Designing a minibinder for a thioesterase family protein

The target is a thioesterase family protein: MTEFPFATAVDVRYQDHDTLGHVNNAVYVTYMEEARVAYLSEYAGLAMDDISMVVAHLDVDFRRTVEYADEVEVAVGVTDVGGSSFTMAYEVRDGETVAVEGESVQVTLDPETGESQPVPDEWRDSFEPVEG

The starting binder is: SSRVDRLIKALEKFAKPDLGGDYRAKVFRLSNGRYILLFVPTEPDSSRARFYTAYLTKEDADEVRRRQ

The two are predicted to dock like this:
């Protein structure tokens, strides 16, 4: 069982639901993106505007639909740190239920060239990796 | 050429092997005021999916929207 160091509340808007009352799959990505920002900027205290990155992939496992919710909790943590990348895991929780799971790999980029560059030492030192 | 072009190329490097040309690029504004570019598969799997994203400045988000 993954023990997450950080979780944040994310508002679910009426427009996030499809005509069947289910949150659209792509919208879950926005919740995980908000949680990643909160982890990096609030929990780890890092200046995200000073570094460029792309999410090389975000794998999402949709286990249950979130229906007619006002809010979800997103748990997030770093599970691995590579040379130019770091891996994060996510749980989107509707109350006590884990509705969606995610795993993302972020690649840090040189903003001048667009090529990968090493994860900055400050970032590496600020992560508290957990077993994913 | 432009910062947007470089970012799109970086993201496509990871996305195209999996998606080919079968994706839509969408811009989302997060509730925290930040913007992302998201490559959305045209026909996503119902139980699992893979996505590719990048952070955008507001200026770059406006540029992407103008191209669409």
């Amino acid at each position: 069982m993954t023990e997450f160091p950080f979780a944040t509340a994310v508002d679910v808007r009426y427009q996030d639901h499809d005509t069947l009352g289910h949150v659209n799959n792509a919208v879950y990505v926005t919740y995980m993106e908000e949680a990643r920002v909160a982890y990096l900027s609030e929990y780890a205290g890092l200046a995200m505007d000073d570094i460029s990155m792309v999410v090389a992939h975000l794998d999402v496992d949709f286990r249950r639909t979130v229906e007619y919710a006002d809010e979800v909790e997103v748990a997030v943590g770093v599970t691995d740190v590579g040379g130019s990348s770091f891996t994060m895991a996510y749980e989107v929780r509707d109350g006590e239920t884990v509705a969606v799971e995610g795993e993302s790999v972020q690649v840090t980029l040189d903003p001048e060239t667009g090529e990968s560059q090493p994860v900055p030492d400050e970032w590496r030192d600020s992560f508290e990796p957990v077993e994913g | 050429s432009s910062r947007v072009d470089r970012l799109i190329k970086a993201l496509e490097k990871f996305a195209k092997p999996d998606l080919g040309g079968d994706y839509r690029a969408k811009v989302f504004r997060l509730s925290n005021g930040r913007y992302i570019l998201l490559f959305v598969p045209t026909e996503p799997d119902s139980s699992r999916a893979r996505f590719y994203t990048a952070y955008l400045t507001k200026e770059d988000a406006d540029e992407v929207r103008r191209r669409q």

All structures and effects on binding described here are computational predictions, not measurements.

1. What does L38F/A49Y do to the starting binder? Leu38, on its second strand, rests on target Val29, and Ala49, on its third, shares a backbone hydrogen bond with target Val60. The result is a large predicted loss. No reliable bound structure emerges, perhaps because one or both rings lack room, and the starting design stays.

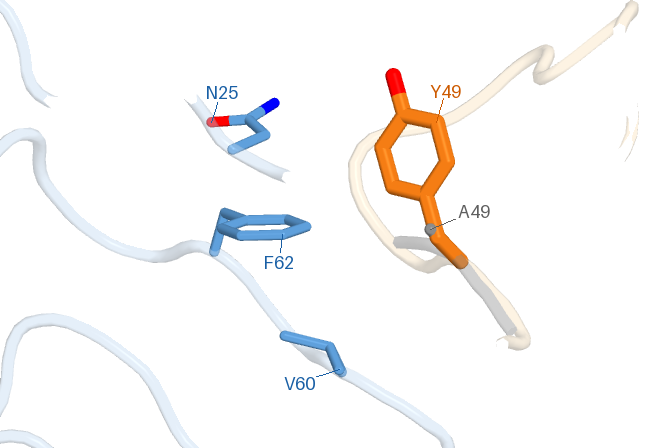
A49Y near target Asn25, Val60 and Phe62, with the old side chain gray, the new one orange and target residues blue. Only one of the repeated predictions is pictured each time, with dashes for its possible hydrogen bonds; the text follows the consensus of the predictions, so the two can differ.

2. How does S47N/F51Y fare? Binder Ser47, in a loop, pairs backbones with target Phe62. Third-strand Phe51 does so with target Leu58, its ring lying among target Ala26, Val29, Val60 and Phe62. This variant is a better predicted binder and becomes the best design so far. Both backbone bonds persist, and the ring keeps its neighbors except Ala26, so the contacts do not explain the gain.

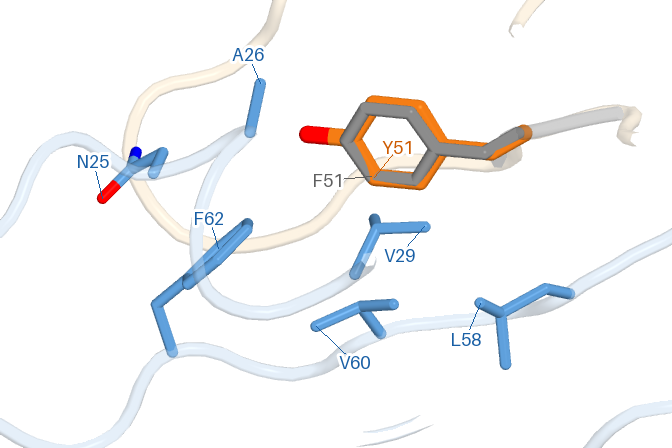
F51Y among target Ala26, Val29, Leu58, Val60 and Phe62.

3. What follows from I36A/Y51F? Binder Ile36, on the second strand, leans on target Glu33, while Tyr51 meets target Val29, Val60 and Phe62. By the model, the variant is far less likely to bind, and it is dropped. Phe51 keeps the ring's contacts, but Ala36 hardly reaches Glu33. Lost packing may contribute, though the reversal at 51 could too.

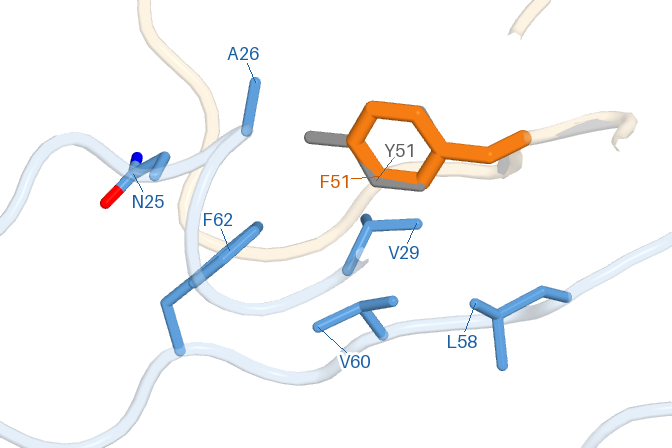
Y51F beside target Val29, Leu58, Val60 and Phe62.

4. What if the same positions become I36Y/Y51M? This replaces the isoleucine against target Glu33 and the ring against target Val29, Val60 and Phe62. The predicted loss is large, and neither mutation is kept. The binder cannot be placed with confidence, possibly because of crowding at 36 or the missing ring at 51.

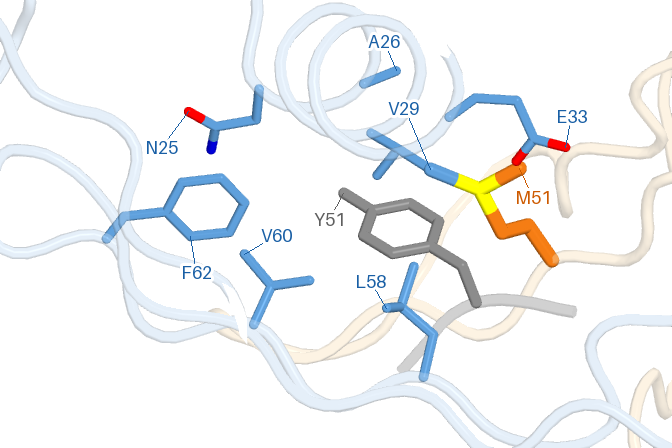
Y51M with target Val29, Glu33, Val60 and Phe62.

5. How does the binder respond to F14K/L30W? Phe14, on its first helix, touches target Val107, and Leu30, on its first strand, lies along target helix residues Thr30, Glu33 and Glu34. It becomes a far poorer predicted binder, and the pair is discarded. Its position is now uncertain; a charge at a nonpolar contact or an oversized ring could be responsible.

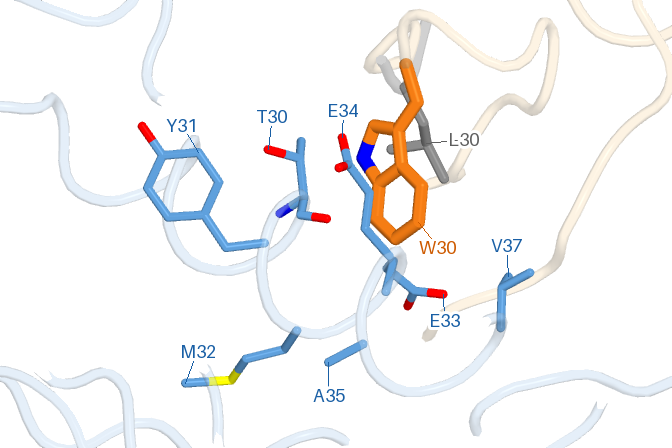
L30W, laid onto the earlier design's pose, near target Thr30, Glu33 and Glu34.

6. What comes of L11G/A49L? Binder Leu11, on the first helix, contacts target Val54, and Ala49 bonds to the backbone of target Val60. A large predicted loss leaves the best design so far unchanged. There is no dependable complex to inspect, but glycine may cost packing and helix stability, and leucine may crowd position 49.

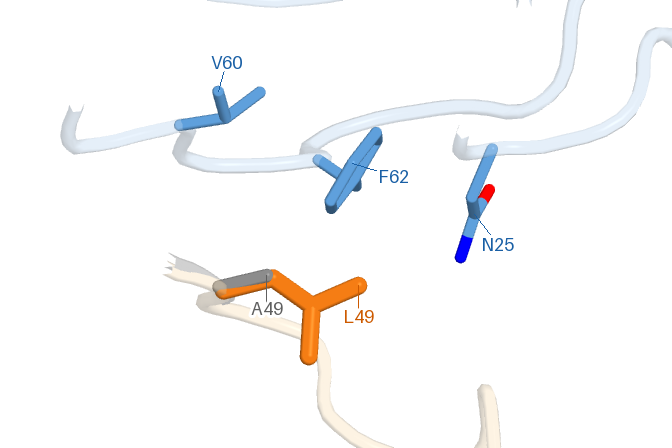
A49L next to target Asn25, Val60 and Phe62.

7. What is the effect of A15G/G21S? Neither Ala15, on the binder's first helix, nor Gly21, in a loop, touches the target consistently. The model makes this variant more likely to bind, and both mutations carry forward. Gly15 grazes target Ala56, Ser21 has no steady partner, and binder Ala10 now meets target Val54 and Leu109. Removing a methyl group may let the helix settle closer, although neither mutation is tested alone.

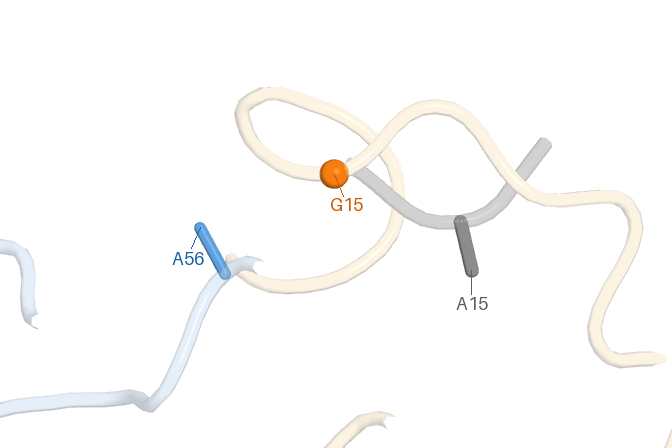
A15G near target Ala56, with the old binder laid onto the new pose.

8. Where does A49G/Y51F lead? Binder Ala49 pairs with target Val60, and Tyr51 sits against target Ala26, Val29, Val60 and Phe62. Predicted binding is about the same, so the pair is not adopted. The ring loses Ala26, but both backbone bonds survive, suggesting that neither the methyl at 49 nor the hydroxyl at 51 is essential.

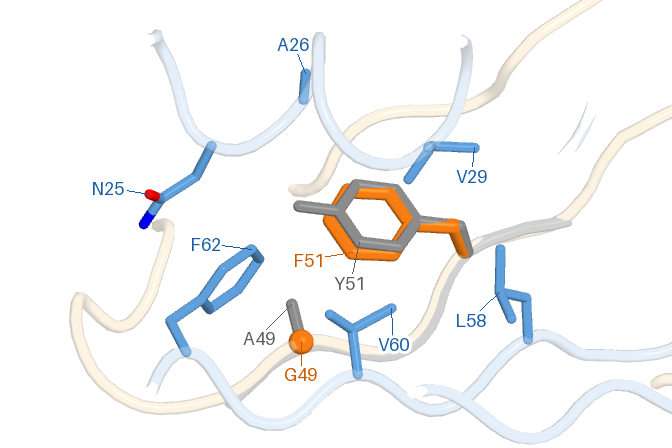
Y51F and A49G with target Val29, Leu58, Val60 and Phe62.

9. What happens with F14Y/K58R? Binder Phe14 by now lies against target Val107, Leu109 and Ser116, while Lys58, on the second helix, has no lasting target contact. The pair brings a predicted gain and joins the best design so far. Tyr14 keeps the packing and adds hydrogen bonds to target Glu115 and Ser116, including the latter's backbone. A hydroxyl reaching this polar loop is a plausible cause, though Arg58, still without a steady contact, could help indirectly.

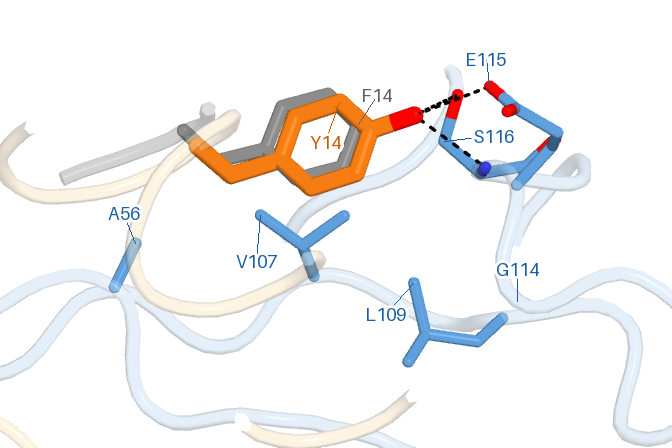
F14Y among target Val107, Leu109, Glu115 and Ser116.

10. How does L38I/Y52H compare? Binder Leu38 touches target Val29, and third-strand Tyr52 covers target Ala56 and His57. The variant is a poorer predicted binder and is set aside. Ile38 still reaches Val29, while His52 trades the ring's packing for a hydrogen bond to the Ala56 backbone. That bond may not repay the lost surface contact.

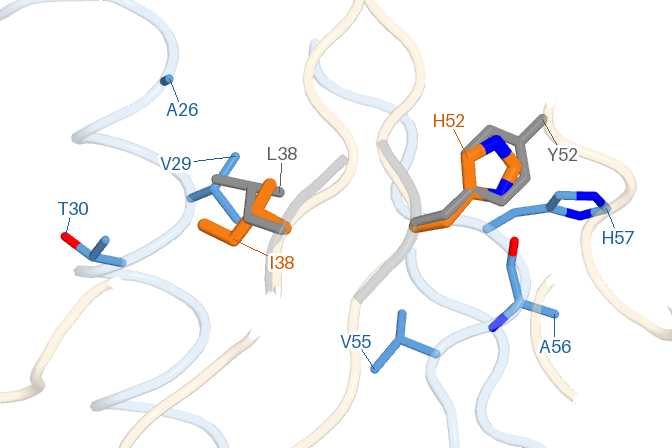
Y52H and L38I near target Val29, Ala56 and His57.

11. What does N47S/T53E bring? Binder Asn47 pairs with target Phe62, and third-strand Thr53 pairs with target Val55 while hydrogen bonding to target Glu33. It brings a predicted loss and is not kept. The backbone bonds hold, and Glu53 forms a salt bridge with target Arg36, but it also sits close to the negative Glu33. Repulsion may outweigh the bridge, and binder Arg34 and Tyr55 also lose touch with target Val37.

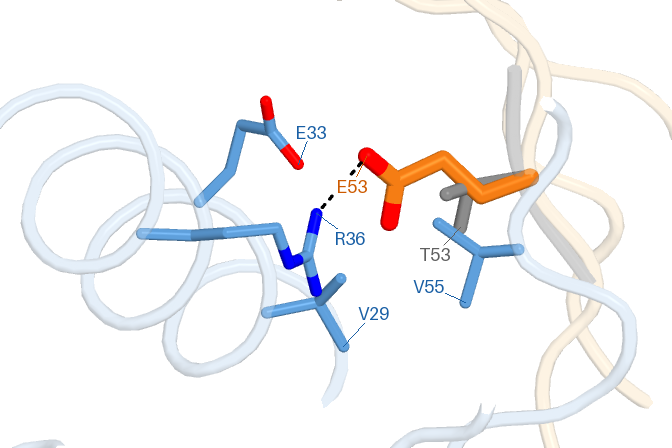
T53E beside target Glu33, Arg36 and Val55.

12. What about P17V/F28Y? Binder Pro17 lies in a loop with no regular target contact, and first-strand Phe28 rests on target Thr30. By the model, binding is about as likely as before, and the best design so far stands. Tyr28 still meets Thr30, but neither its hydroxyl nor Val17 finds a new partner, which may be why little changes.

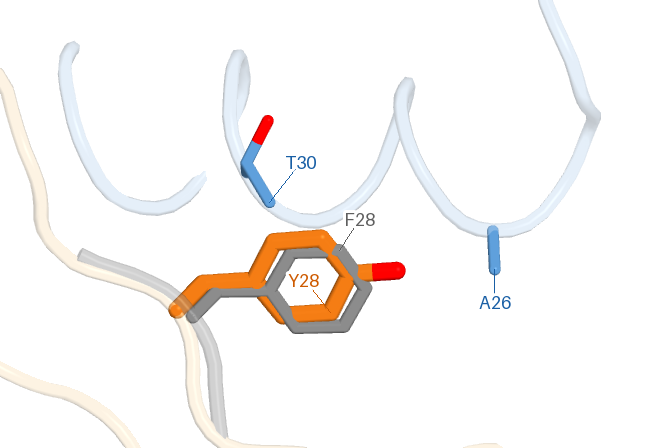
F28Y near target Ala26 and Thr30.

13. How does L11D/Y51Q turn out? Binder Leu11 touches target Val54, and Tyr51 occupies the patch of target Ala26, Val29, Val60 and Phe62. This is a far poorer predicted binder, and it is dropped. No trustworthy arrangement of the two chains results. Polar groups are probably costly to bury against these nonpolar surfaces, though either mutation could dominate.

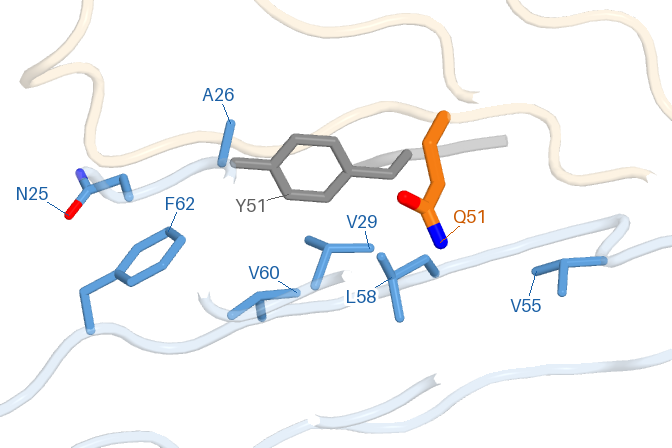
Y51Q among target Ala26, Val29, Val60 and Phe62.

14. What results from F28Y/I36T? Binder Phe28 and Ile36 face the target helix at Thr30 and Glu33, respectively. The outcome is a predicted loss, so neither mutation carries forward. Tyr28 keeps its contact, but Thr36 only brushes Glu33, and binder Leu30 loses Thr30. Looser contact with this helix may be the reason.

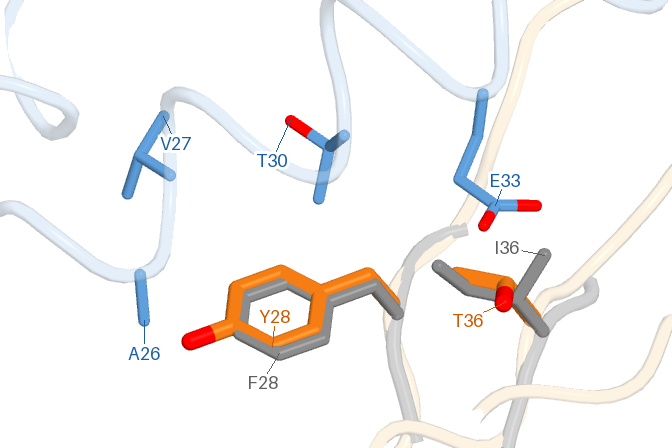
F28Y and I36T with target Ala26, Thr30 and Glu33.

15. What if the pair is I36T/L38I? On the binder's second strand, Ile36 contacts target Glu33 and Leu38 contacts target Val29. Predicted binding is essentially unchanged, and the best design so far remains. Ile38 keeps Val29, and here Thr36 hydrogen bonds to Glu33. That bond, absent in step 14, may compensate for the smaller side chain.

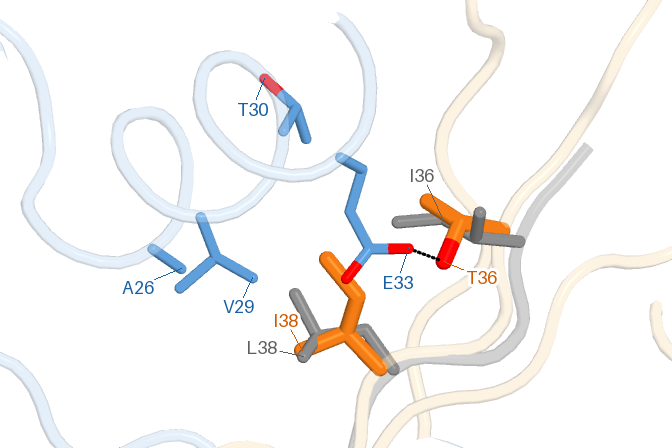
L38I and I36T beside target Val29, Thr30 and Glu33.

16. What does P44E/A49G do? Binder Pro44, in a loop, has no consistent target partner, and Ala49 pairs with target Val60. The variant is less likely to bind, by the model, and is discarded. Gly49 keeps the pairing and Glu44 just reaches target Asn25, but binder Arg48 loses its salt bridge to target Asp61, and binder Tyr55 its hydrogen bond to target Glu33. Since step 8 tolerates Gly49, losing proline, alone or alongside glycine, may loosen this region.

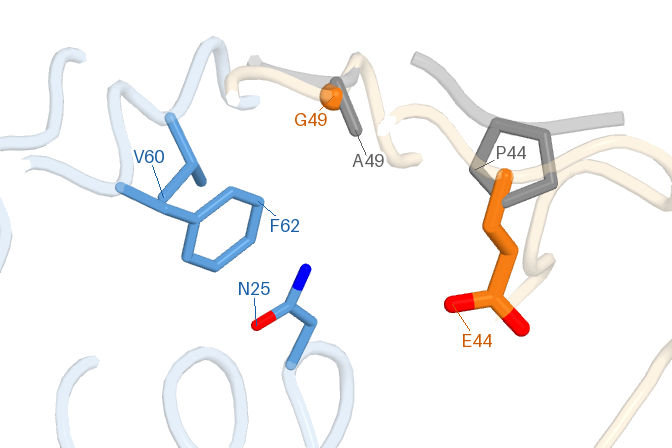
A49G and P44E near target Asn25, Val60 and Phe62.

17. How does R6K/R50L fare? Binder Arg6, on the first helix, skims target Pro111, Glu112 and Thr113. Third-strand Arg50 lies on target His57 and forms a salt bridge with target Asp59. The pair gives a predicted loss and is not retained. Lys6 bonds to the Glu112 backbone, and Leu50 touches target His57, Leu58 and Asp59, while binder Arg48 switches from target Asp61 to Asp59. The added contacts may not replace the lost charge pairing.

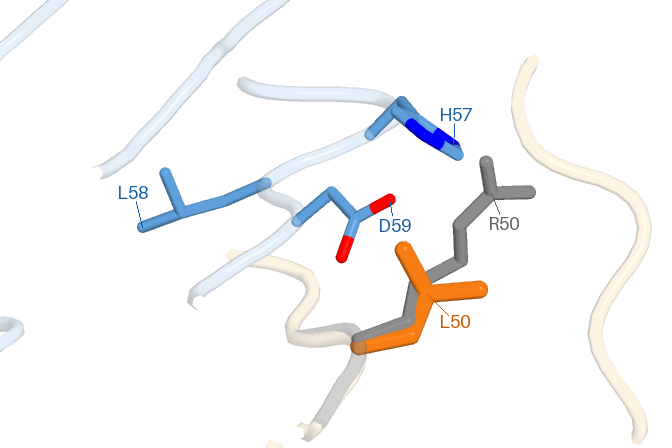
R50L against target His57, Leu58 and Asp59.

The overall best design comes from step 9. It carries F14Y/A15G/G21S/S47N/F51Y/K58R, has a confidently modelled interface, and is a far better predicted binder than the start.

Its sequence is: SSRVDRLIKALEKYGKPDLGSDYRAKVFRLSNGRYILLFVPTEPDSNRARYYTAYLTREDADEVRRRQ

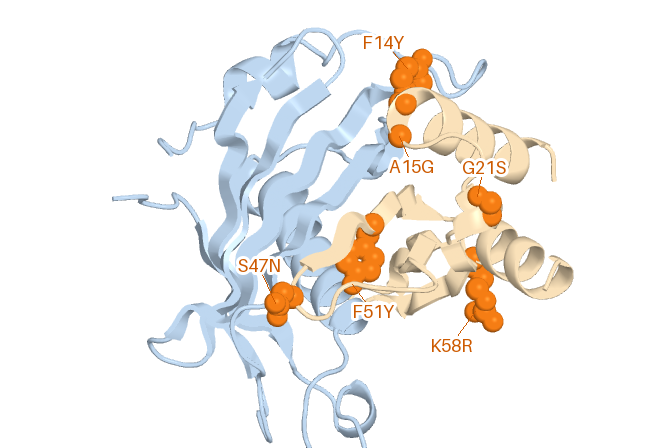
The final complex, with the target pale blue, the binder pale orange and side chains that differ from the start as orange spheres.

The predictions favor a binder whose residues 47, 49, 51 and 53 pair backbones with the target strand from Phe62 to Val55. Because mutations come in pairs, the side-chain preferences are inferences: a small residue at 49, arginine at 50 for target Asp59, an aromatic ring at 51 for the nonpolar patch, tyrosine at 52, and threonine at 53 beside target Glu33.

On the binder's first helix, they favor leucine at 11 against target Val54, glycine at 15, and tyrosine at 14, which combines packing with hydrogen bonds to the target loop. Facing the target helix, they favor medium-sized nonpolar residues at 30, 36 and 38, with threonine tolerated at 36 in one pairing. Binder Ser31, Arg34, Arg48 and Tyr55 supply polar contacts but are never varied. By the model, the changes to avoid are extra bulk at 30, 36, 38 or 49, lost contact at 11, 36 or 52, strongly polar replacements at 11, 14 or 51, and a negative charge next to target Glu33.